Interviewer: The target is a MarR family transcriptional regulator from the Terrabacteria group.

Target sequence: MSRGERNRAEVVAALMDGLRQSSTASVMLSQAVASRLGINPADLEALELLHRTGPVTAGTLAEATGLTTGAITGMVDRLERAGFARRERDPVDRRRVYIRADGQAGEQAIAPLFASMARAMVALCAEYRDEELALLADFITRANALTIDETTKLRQEPRPPGDGDLPTPG

Starting minibinder: DSSSLLSFFKFLNDIFIRVLDEELDKEERRSGEEGDDSSSRRRIIIEVIMKFIMNQDLFFALFDSLFS

A model of the two together, with the target as the first chain:
């Protein structure tokens, strides 16, 4: 293998490794934000339910999730503390308390966490010329499109038939 | 759960784009740049940053095979 072929192979490998590391970093970022907010996957599922159904009681959440009353109380406390849910007293029956989704405070809490990273990434991009940034954007866009297309093919392809199998109608 | 992670990524993307827009507005106001070149550079910067930091589509394609 010539020196030029080894150099090209090394550059391509570095690009592929960088793409893999970027995806890993995205997962780590999301998990770090979730950890900072003190929320977990079950909390996110409950939040999604609240968005879909509108306000409900803790009893309704317990029935829908299969969780105990104590677990629901802890979940609602976490969501309220993080700024994604709010307890509200029923104006007609003041003994009844509803839980509703309300994400404005949560978004305000997350935005400062992102501001430092956004500034750092903007500063990094300022180190590159317009044509260099355009090349990076073109490559990333095309690589992502290829990855998505190939993933779609894998998900849509049936298991290959074995020798002697007959295709099923349908 | 990959469904919950994807929903969280989408939520974070919406917030980060807004924050990024604000930081770029500050940079443009300070530099005084205007016009099509400034708009084109802004779009490219947003695309590059989002592809490296919050690329939900690439993340799902790469990590789905690792977790299945």

Designer: All structures and binding effects here are computed estimates, untested by experiment.

Interviewer: What happens when the binder's second helix changes leucine 58 to asparagine, phenylalanine 59 to leucine and leucine 62 to phenylalanine?

Designer: This variant is predicted to bind far better and becomes the parent. Leu58 rested against the target's Asn144 and Thr147; asparagine hydrogen-bonds to Asn144, keeps Thr147 and reaches Ile148. Residue 59 trades the target's Val27 for Leu19 and Ser23. Leu62 had no steady contact, whereas phenylalanine lies across the target's Thr147, Glu150, Thr151 and Leu154. Polar pairing and added burial may both help, but their shares can't be separated.

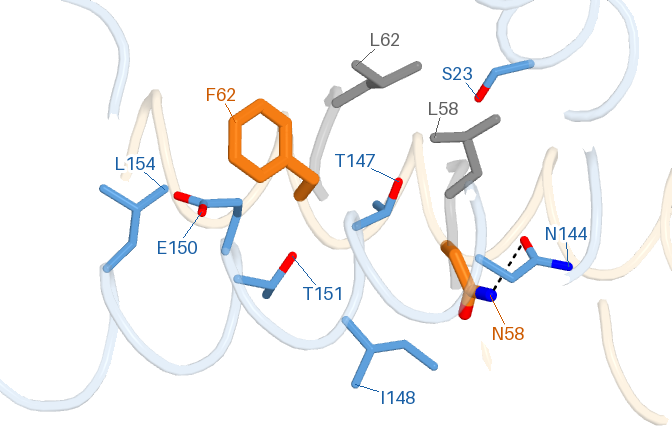
Leucine 58 to asparagine and leucine 62 to phenylalanine near the target's Asn144, Thr147 and Leu154, with old side chains gray, new ones orange and target residues blue. Only one of the repeated predictions is pictured each time, with dashes for its possible hydrogen bonds; the text goes by what most predictions agree on, which may be fewer bonds.

Interviewer: What about phenylalanine 16 to arginine, isoleucine 45 to lysine and isoleucine 49 to methionine?

Designer: It is a much poorer predicted binder, so the parent stays. Phe16, on the first helix, sits against the target's Phe114, Met117 and Ala118; arginine keeps only Phe114 and picks up Leu29. Lys45 loosens the contact with the target's Cys125, though Met49 retains its neighbors and adds Val122. The binder's Arg41 also loses its salt bridge to the target's Asp130. Putting charges against nonpolar surfaces is a plausible cause.

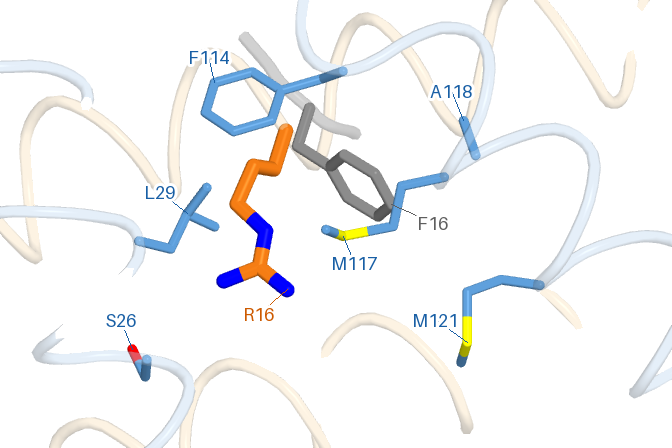
Phenylalanine 16 to arginine, with the target's Leu29, Phe114, Met117 and Ala118.

Interviewer: And leucine 5 to glutamine, serine 7 to arginine and arginine 18 to lysine?

Designer: Predicted binding is about the same, and the changes aren't kept. Residue 5 only grazes the target either way. Arg7 reaches the target's Glu48 and His51, where serine hardly made contact. Lys18 preserves the salt bridge to the target's Glu107, suggesting either positive side chain can serve.

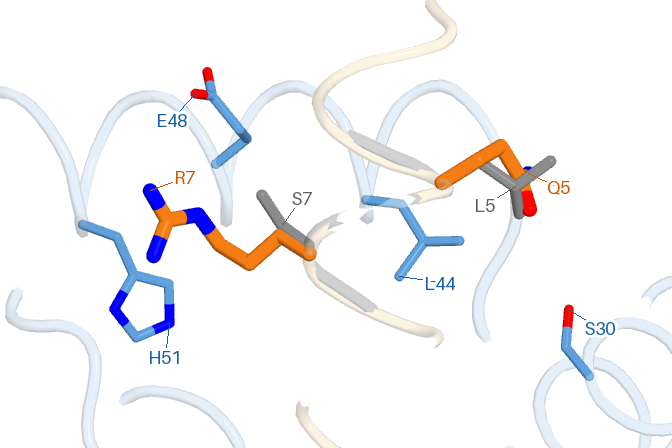
Serine 7 to arginine and leucine 5 to glutamine, with the target's Ser30, Leu44, Glu48 and His51.

Interviewer: How do phenylalanine 9 to methionine and lysine 51 to leucine fare?

Designer: They are predicted to strengthen binding, and this becomes the parent. Met9 keeps the target's Val27 but lets go of Ser30. Leu51 gives up lysine's hydrogen bond to the target's Thr141, still contacts Ile140 and Thr141, and adds Ala137. Leucine may suit that largely nonpolar patch better than a charge. However, the binder's Leu5 and Phe8 also gain contacts, with the target's Gln31 and Val33 respectively, so neither change gets sole credit.

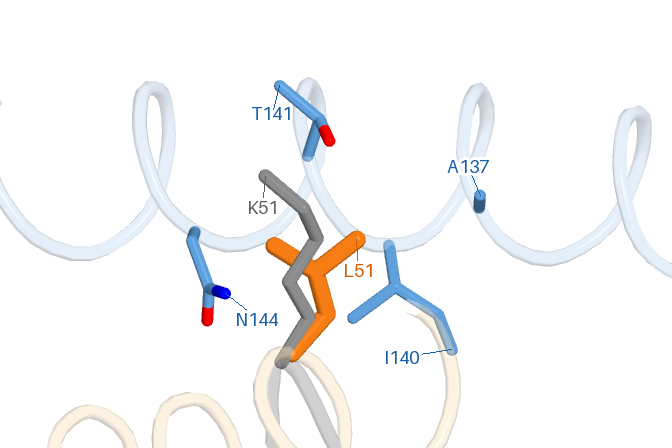
Lysine 51 to leucine, with the target's Ala137, Ile140, Thr141 and Asn144.

Interviewer: What of serine 4 to alanine with methionine 54 to glutamate?

Designer: The predicted effect is neutral, and the parent stands. Alanine keeps serine's contacts with the target's Leu44 and Glu45 and adds Glu48. Residue 54 just brushes the target's Asn144 in both forms, which may explain why a charge is tolerated.

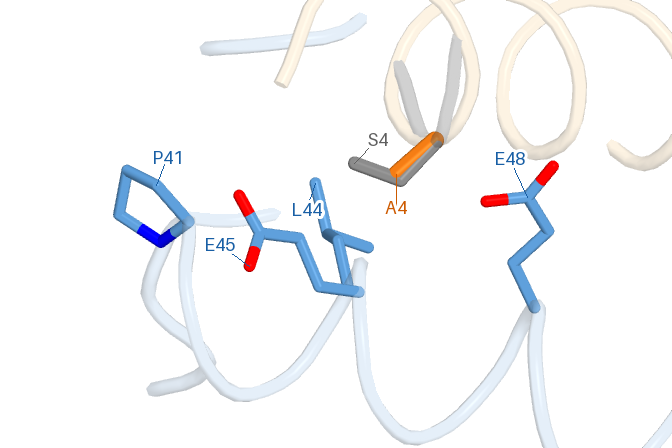
Serine 4 to alanine, with the target's Leu44, Glu45 and Glu48.

Interviewer: Suppose we change leucine 5 to methionine and leucine 24 to phenylalanine.

Designer: By the model, it is about as likely to bind, so neither is adopted. Met5 exchanges leucine's contact with the target's Gln31 for glancing ones. Phe24 meets the target's Val122 just as leucine did, so the larger ring finds no new partner.

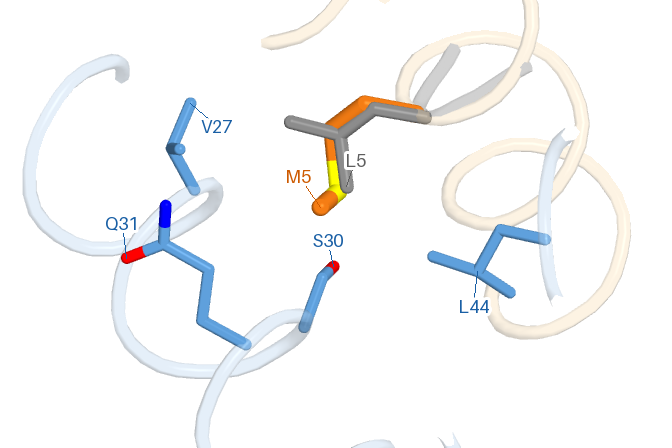
Leucine 5 to methionine, with the target's Ser30, Gln31 and Leu44.

Interviewer: What follows from phenylalanine 8 to leucine, arginine 18 to valine and leucine 20 to glutamine?

Designer: The variant is far less likely to bind, by the model, and is dropped. No reliable bound arrangement emerges, so I can only reason from the parent. There, Phe8 nestles among the target's Ser30, Val33, Ala34, Ile39, Leu44 and Phe84, a pocket leucine might underfill. Valine cannot reproduce Arg18's salt bridge to the target's Glu107. Leu20 hardly meets the target, though glutamine could affect the binder's own fold.

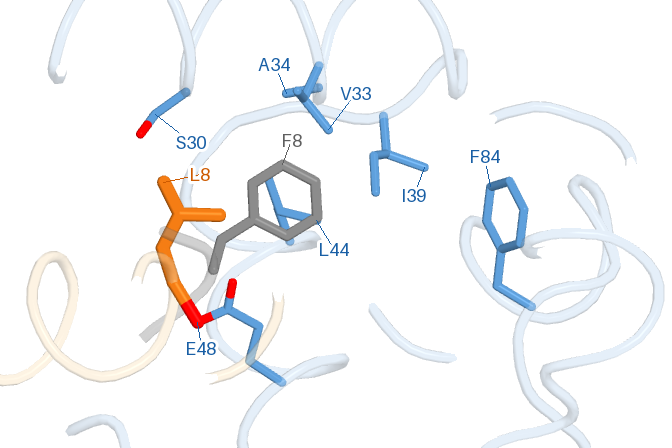
Phenylalanine 8 to leucine, with the target's Val33, Ile39, Leu44 and Phe84.

Interviewer: How about phenylalanine 16 to tryptophan, glutamate 27 to lysine and isoleucine 44 to valine?

Designer: The predicted effect is strongly negative, and we keep the parent. Trp16 touches the same target residues as phenylalanine, residue 27 remains peripheral, and Val44 keeps the target's Leu133 but loses Asp130. The binder's Phe52 also leaves the target's Met121. Tryptophan may crowd its site, but these modest shifts don't explain so large a drop.

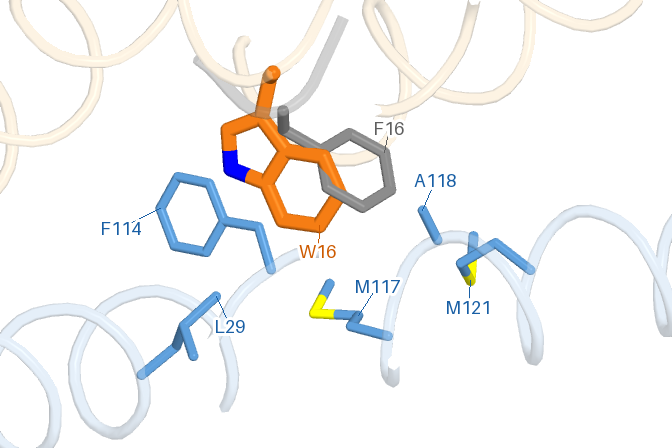
Phenylalanine 16 to tryptophan, with the target's Phe114, Met117, Ala118 and Met121.

Interviewer: And isoleucine 44 to leucine, paired with methionine 54 to glutamate?

Designer: It is predicted to bind about as well, leaving the parent in place. Leucine matches isoleucine in size and reaches the same target residues, Asp130 and Leu133. Glu54 again makes little contact.

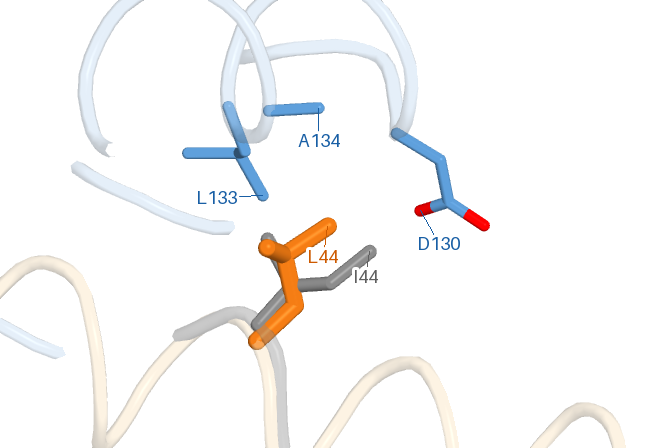
Isoleucine 44 to leucine, with the target's Asp130, Leu133 and Ala134.

Interviewer: What do phenylalanine 16 to methionine, leucine 59 to glutamate and phenylalanine 62 to tyrosine do?

Designer: Together they are predicted to weaken binding greatly, and are discarded. Met16 loses the target's Ala118. Glu59 leaves the target's Leu19 and only skims Ser23 and Val27, while Tyr62 retains just Thr151 from phenylalanine's patch. The added charge and hydroxyl may prefer water to these surfaces. The binder's Arg41 also loses its hydrogen bonds to the target's backbone.

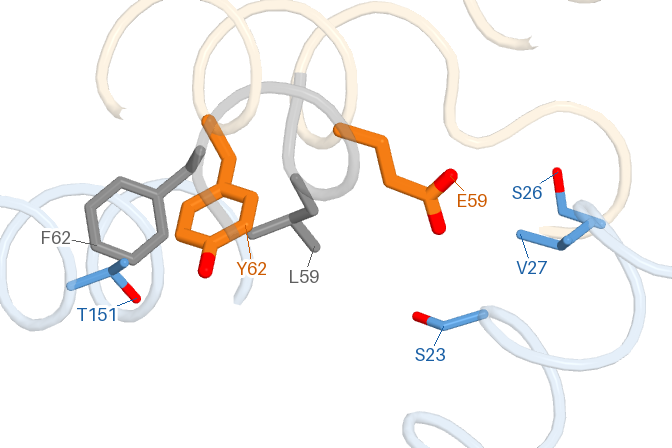
Phenylalanine 62 to tyrosine and leucine 59 to glutamate near the target's Ser23, Val27 and Thr151, with the old binder overlaid on the new pose.

Interviewer: What if isoleucine 44 to leucine comes with asparagine 55 to methionine?

Designer: Predicted binding is essentially unchanged, so the parent remains. Leu44 again preserves its contacts. Met55 loses asparagine's side-chain hydrogen bond to the target's Asn144, but keeps the backbone one and rests against Ala143 and Asn144. The added packing may offset the lost bond.

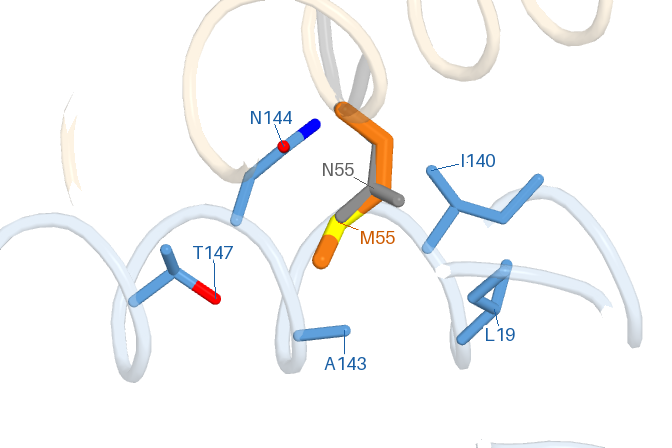
Asparagine 55 to methionine, with the target's Ala143 and Asn144.

Interviewer: Consider glutamate 23 to glutamine, leucine 51 to histidine and leucine 66 to tyrosine.

Designer: That is a poorer predicted binder and isn't kept. Gln23 still touches the target's Arg119 but forfeits the salt bridge. His51 resembles the earlier lysine, hydrogen-bonding to the target's Thr141 while missing Ala137. Tyr66 stays on the target's Leu154. The lost charge pair and a more polar residue 51 could each contribute.

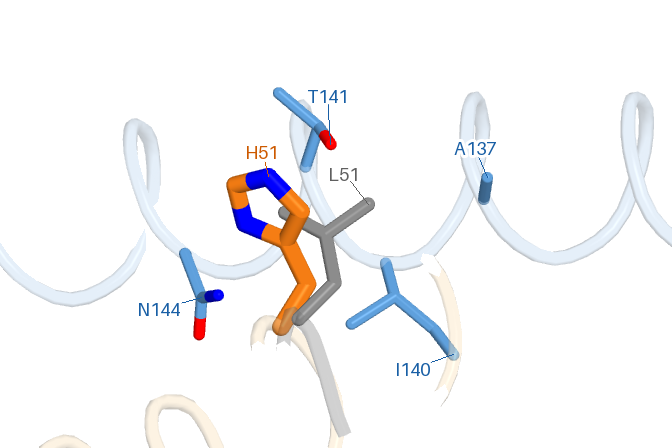
Leucine 51 to histidine, with the target's Ala137, Ile140 and Thr141.

Interviewer: What comes of isoleucine 15 to leucine, arginine 18 to glutamate and leucine 51 to phenylalanine?

Designer: It is predicted to bind much worse, so the parent holds. Leu15 loses the target's Ala111 while keeping Glu107, Ile110 and Phe114. Glu18 has no steady contact and may be repelled by the target's Glu107, arginine's former partner. Phe51 keeps the target's Ile140 and reaches Leu19, abandoning Ala137, Thr141 and the backbone bond to Asn144. Being hydrophobic may not suffice there without the right shape.

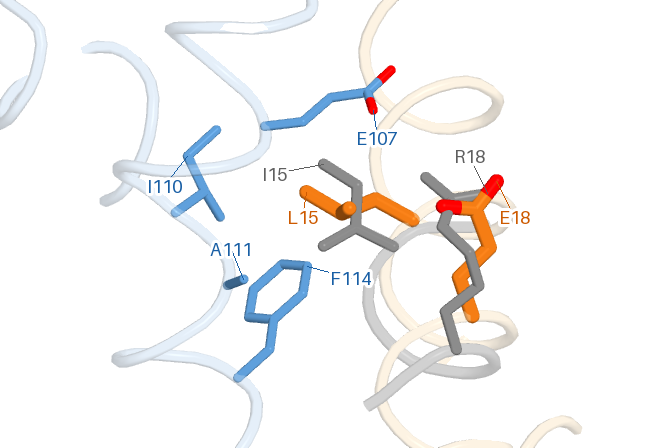
Isoleucine 15 to leucine and arginine 18 to glutamate, with the target's Glu107, Ile110, Ala111 and Phe114.

Interviewer: And leucine 5 to isoleucine, phenylalanine 62 to leucine and phenylalanine 63 to tyrosine?

Designer: The predicted effect is negligible, and none is carried forward. Ile5 loses the target's Gln31, and Tyr63 lies against the target's Arg20 as phenylalanine did. Leu62 misses the target's Leu154 but now contacts Thr147, Glu150 and Thr151. That suggests the ring at 62 is dispensable in this parent, despite arriving with the first improvement.

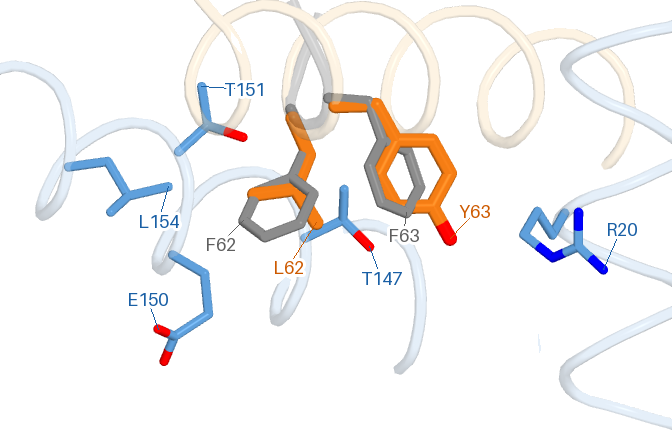
Phenylalanine 62 to leucine and phenylalanine 63 to tyrosine, with the target's Arg20, Thr147, Thr151 and Leu154.

Interviewer: How does serine 7 to histidine with phenylalanine 16 to leucine compare?

Designer: It is an equally good predicted binder, more or less, and the parent stays. His7 makes fuller contact with the target's Glu48 than serine. Leu16 loses the target's Met117 but holds Phe114 and Ala118, so an aromatic ring seems optional here too.

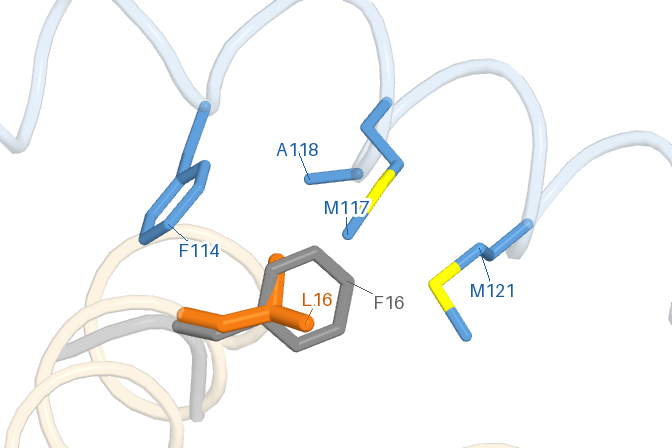
Phenylalanine 16 to leucine, with the target's Phe114, Met117 and Ala118.

Interviewer: What about glutamine 56 to leucine and leucine 66 to glutamine?

Designer: The model makes this variant less likely to bind, so it is set aside. Leu56 still fits against the target's Ser22, Ser23 and Ser26, but cannot form glutamine's hydrogen bonds to Ser22's side chain and backbone. Gln66 keeps touching the target's Leu154, now with a polar side chain. Either mismatch could be responsible.

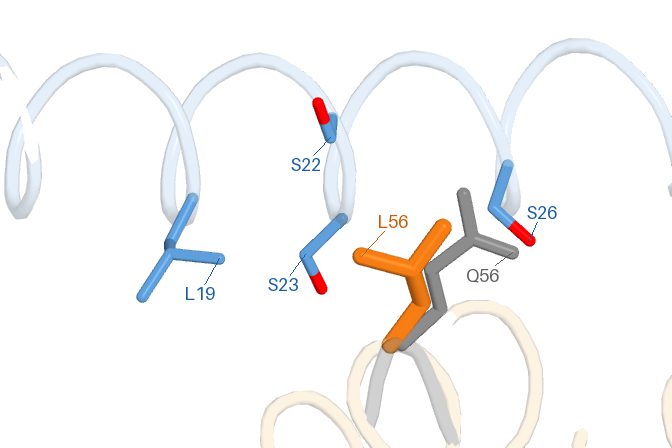
Glutamine 56 to leucine, with the target's Ser22, Ser23 and Ser26.

Interviewer: Which design is best overall?

Designer: The fourth variant, which is predicted to bind far better than the start, with a confidently modeled interface. It carries phenylalanine 9 to methionine, lysine 51 to leucine, leucine 58 to asparagine, phenylalanine 59 to leucine and leucine 62 to phenylalanine.

Final sequence: DSSSLLSFMKFLNDIFIRVLDEELDKEERRSGEEGDDSSSRRRIIIEVIMLFIMNQDNLFAFFDSLFS

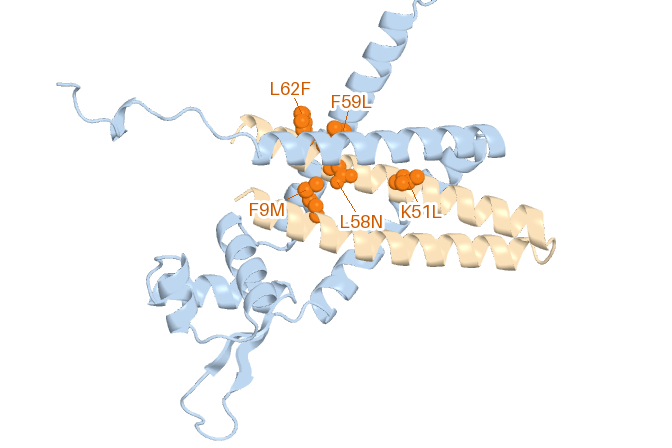
The final complex, with the target pale blue, the binder pale orange and side chains that differ from the start as orange spheres.

Interviewer: So what does this target want from a binder?

Designer: The predictions favor two helices with well-fitted nonpolar faces, though grouped changes leave individual roles uncertain. On the binder's first helix, that means Phe8 in its pocket, with Leu12, Ile15 and phenylalanine or leucine at 16 around the target's Phe114. On the second, it means isoleucine or leucine at 44, Ile45 and Ile49 by the target's Cys125, leucine at 51 and 59, and phenylalanine or leucine at 62.

They also favor matched polar partners: a positive residue 18 for the target's Glu107, Glu23 for its Arg119, Arg41 for its Asp130, Gln56 for its Ser22 and Asn58 for its Asn144. Binder positions 4, 5, 7 and 54 appear forgiving. Avoid charges at 16, 45 and 59, rings at 51, tryptophan or methionine at 16, tyrosine at 62, and changes that break those polar pairs.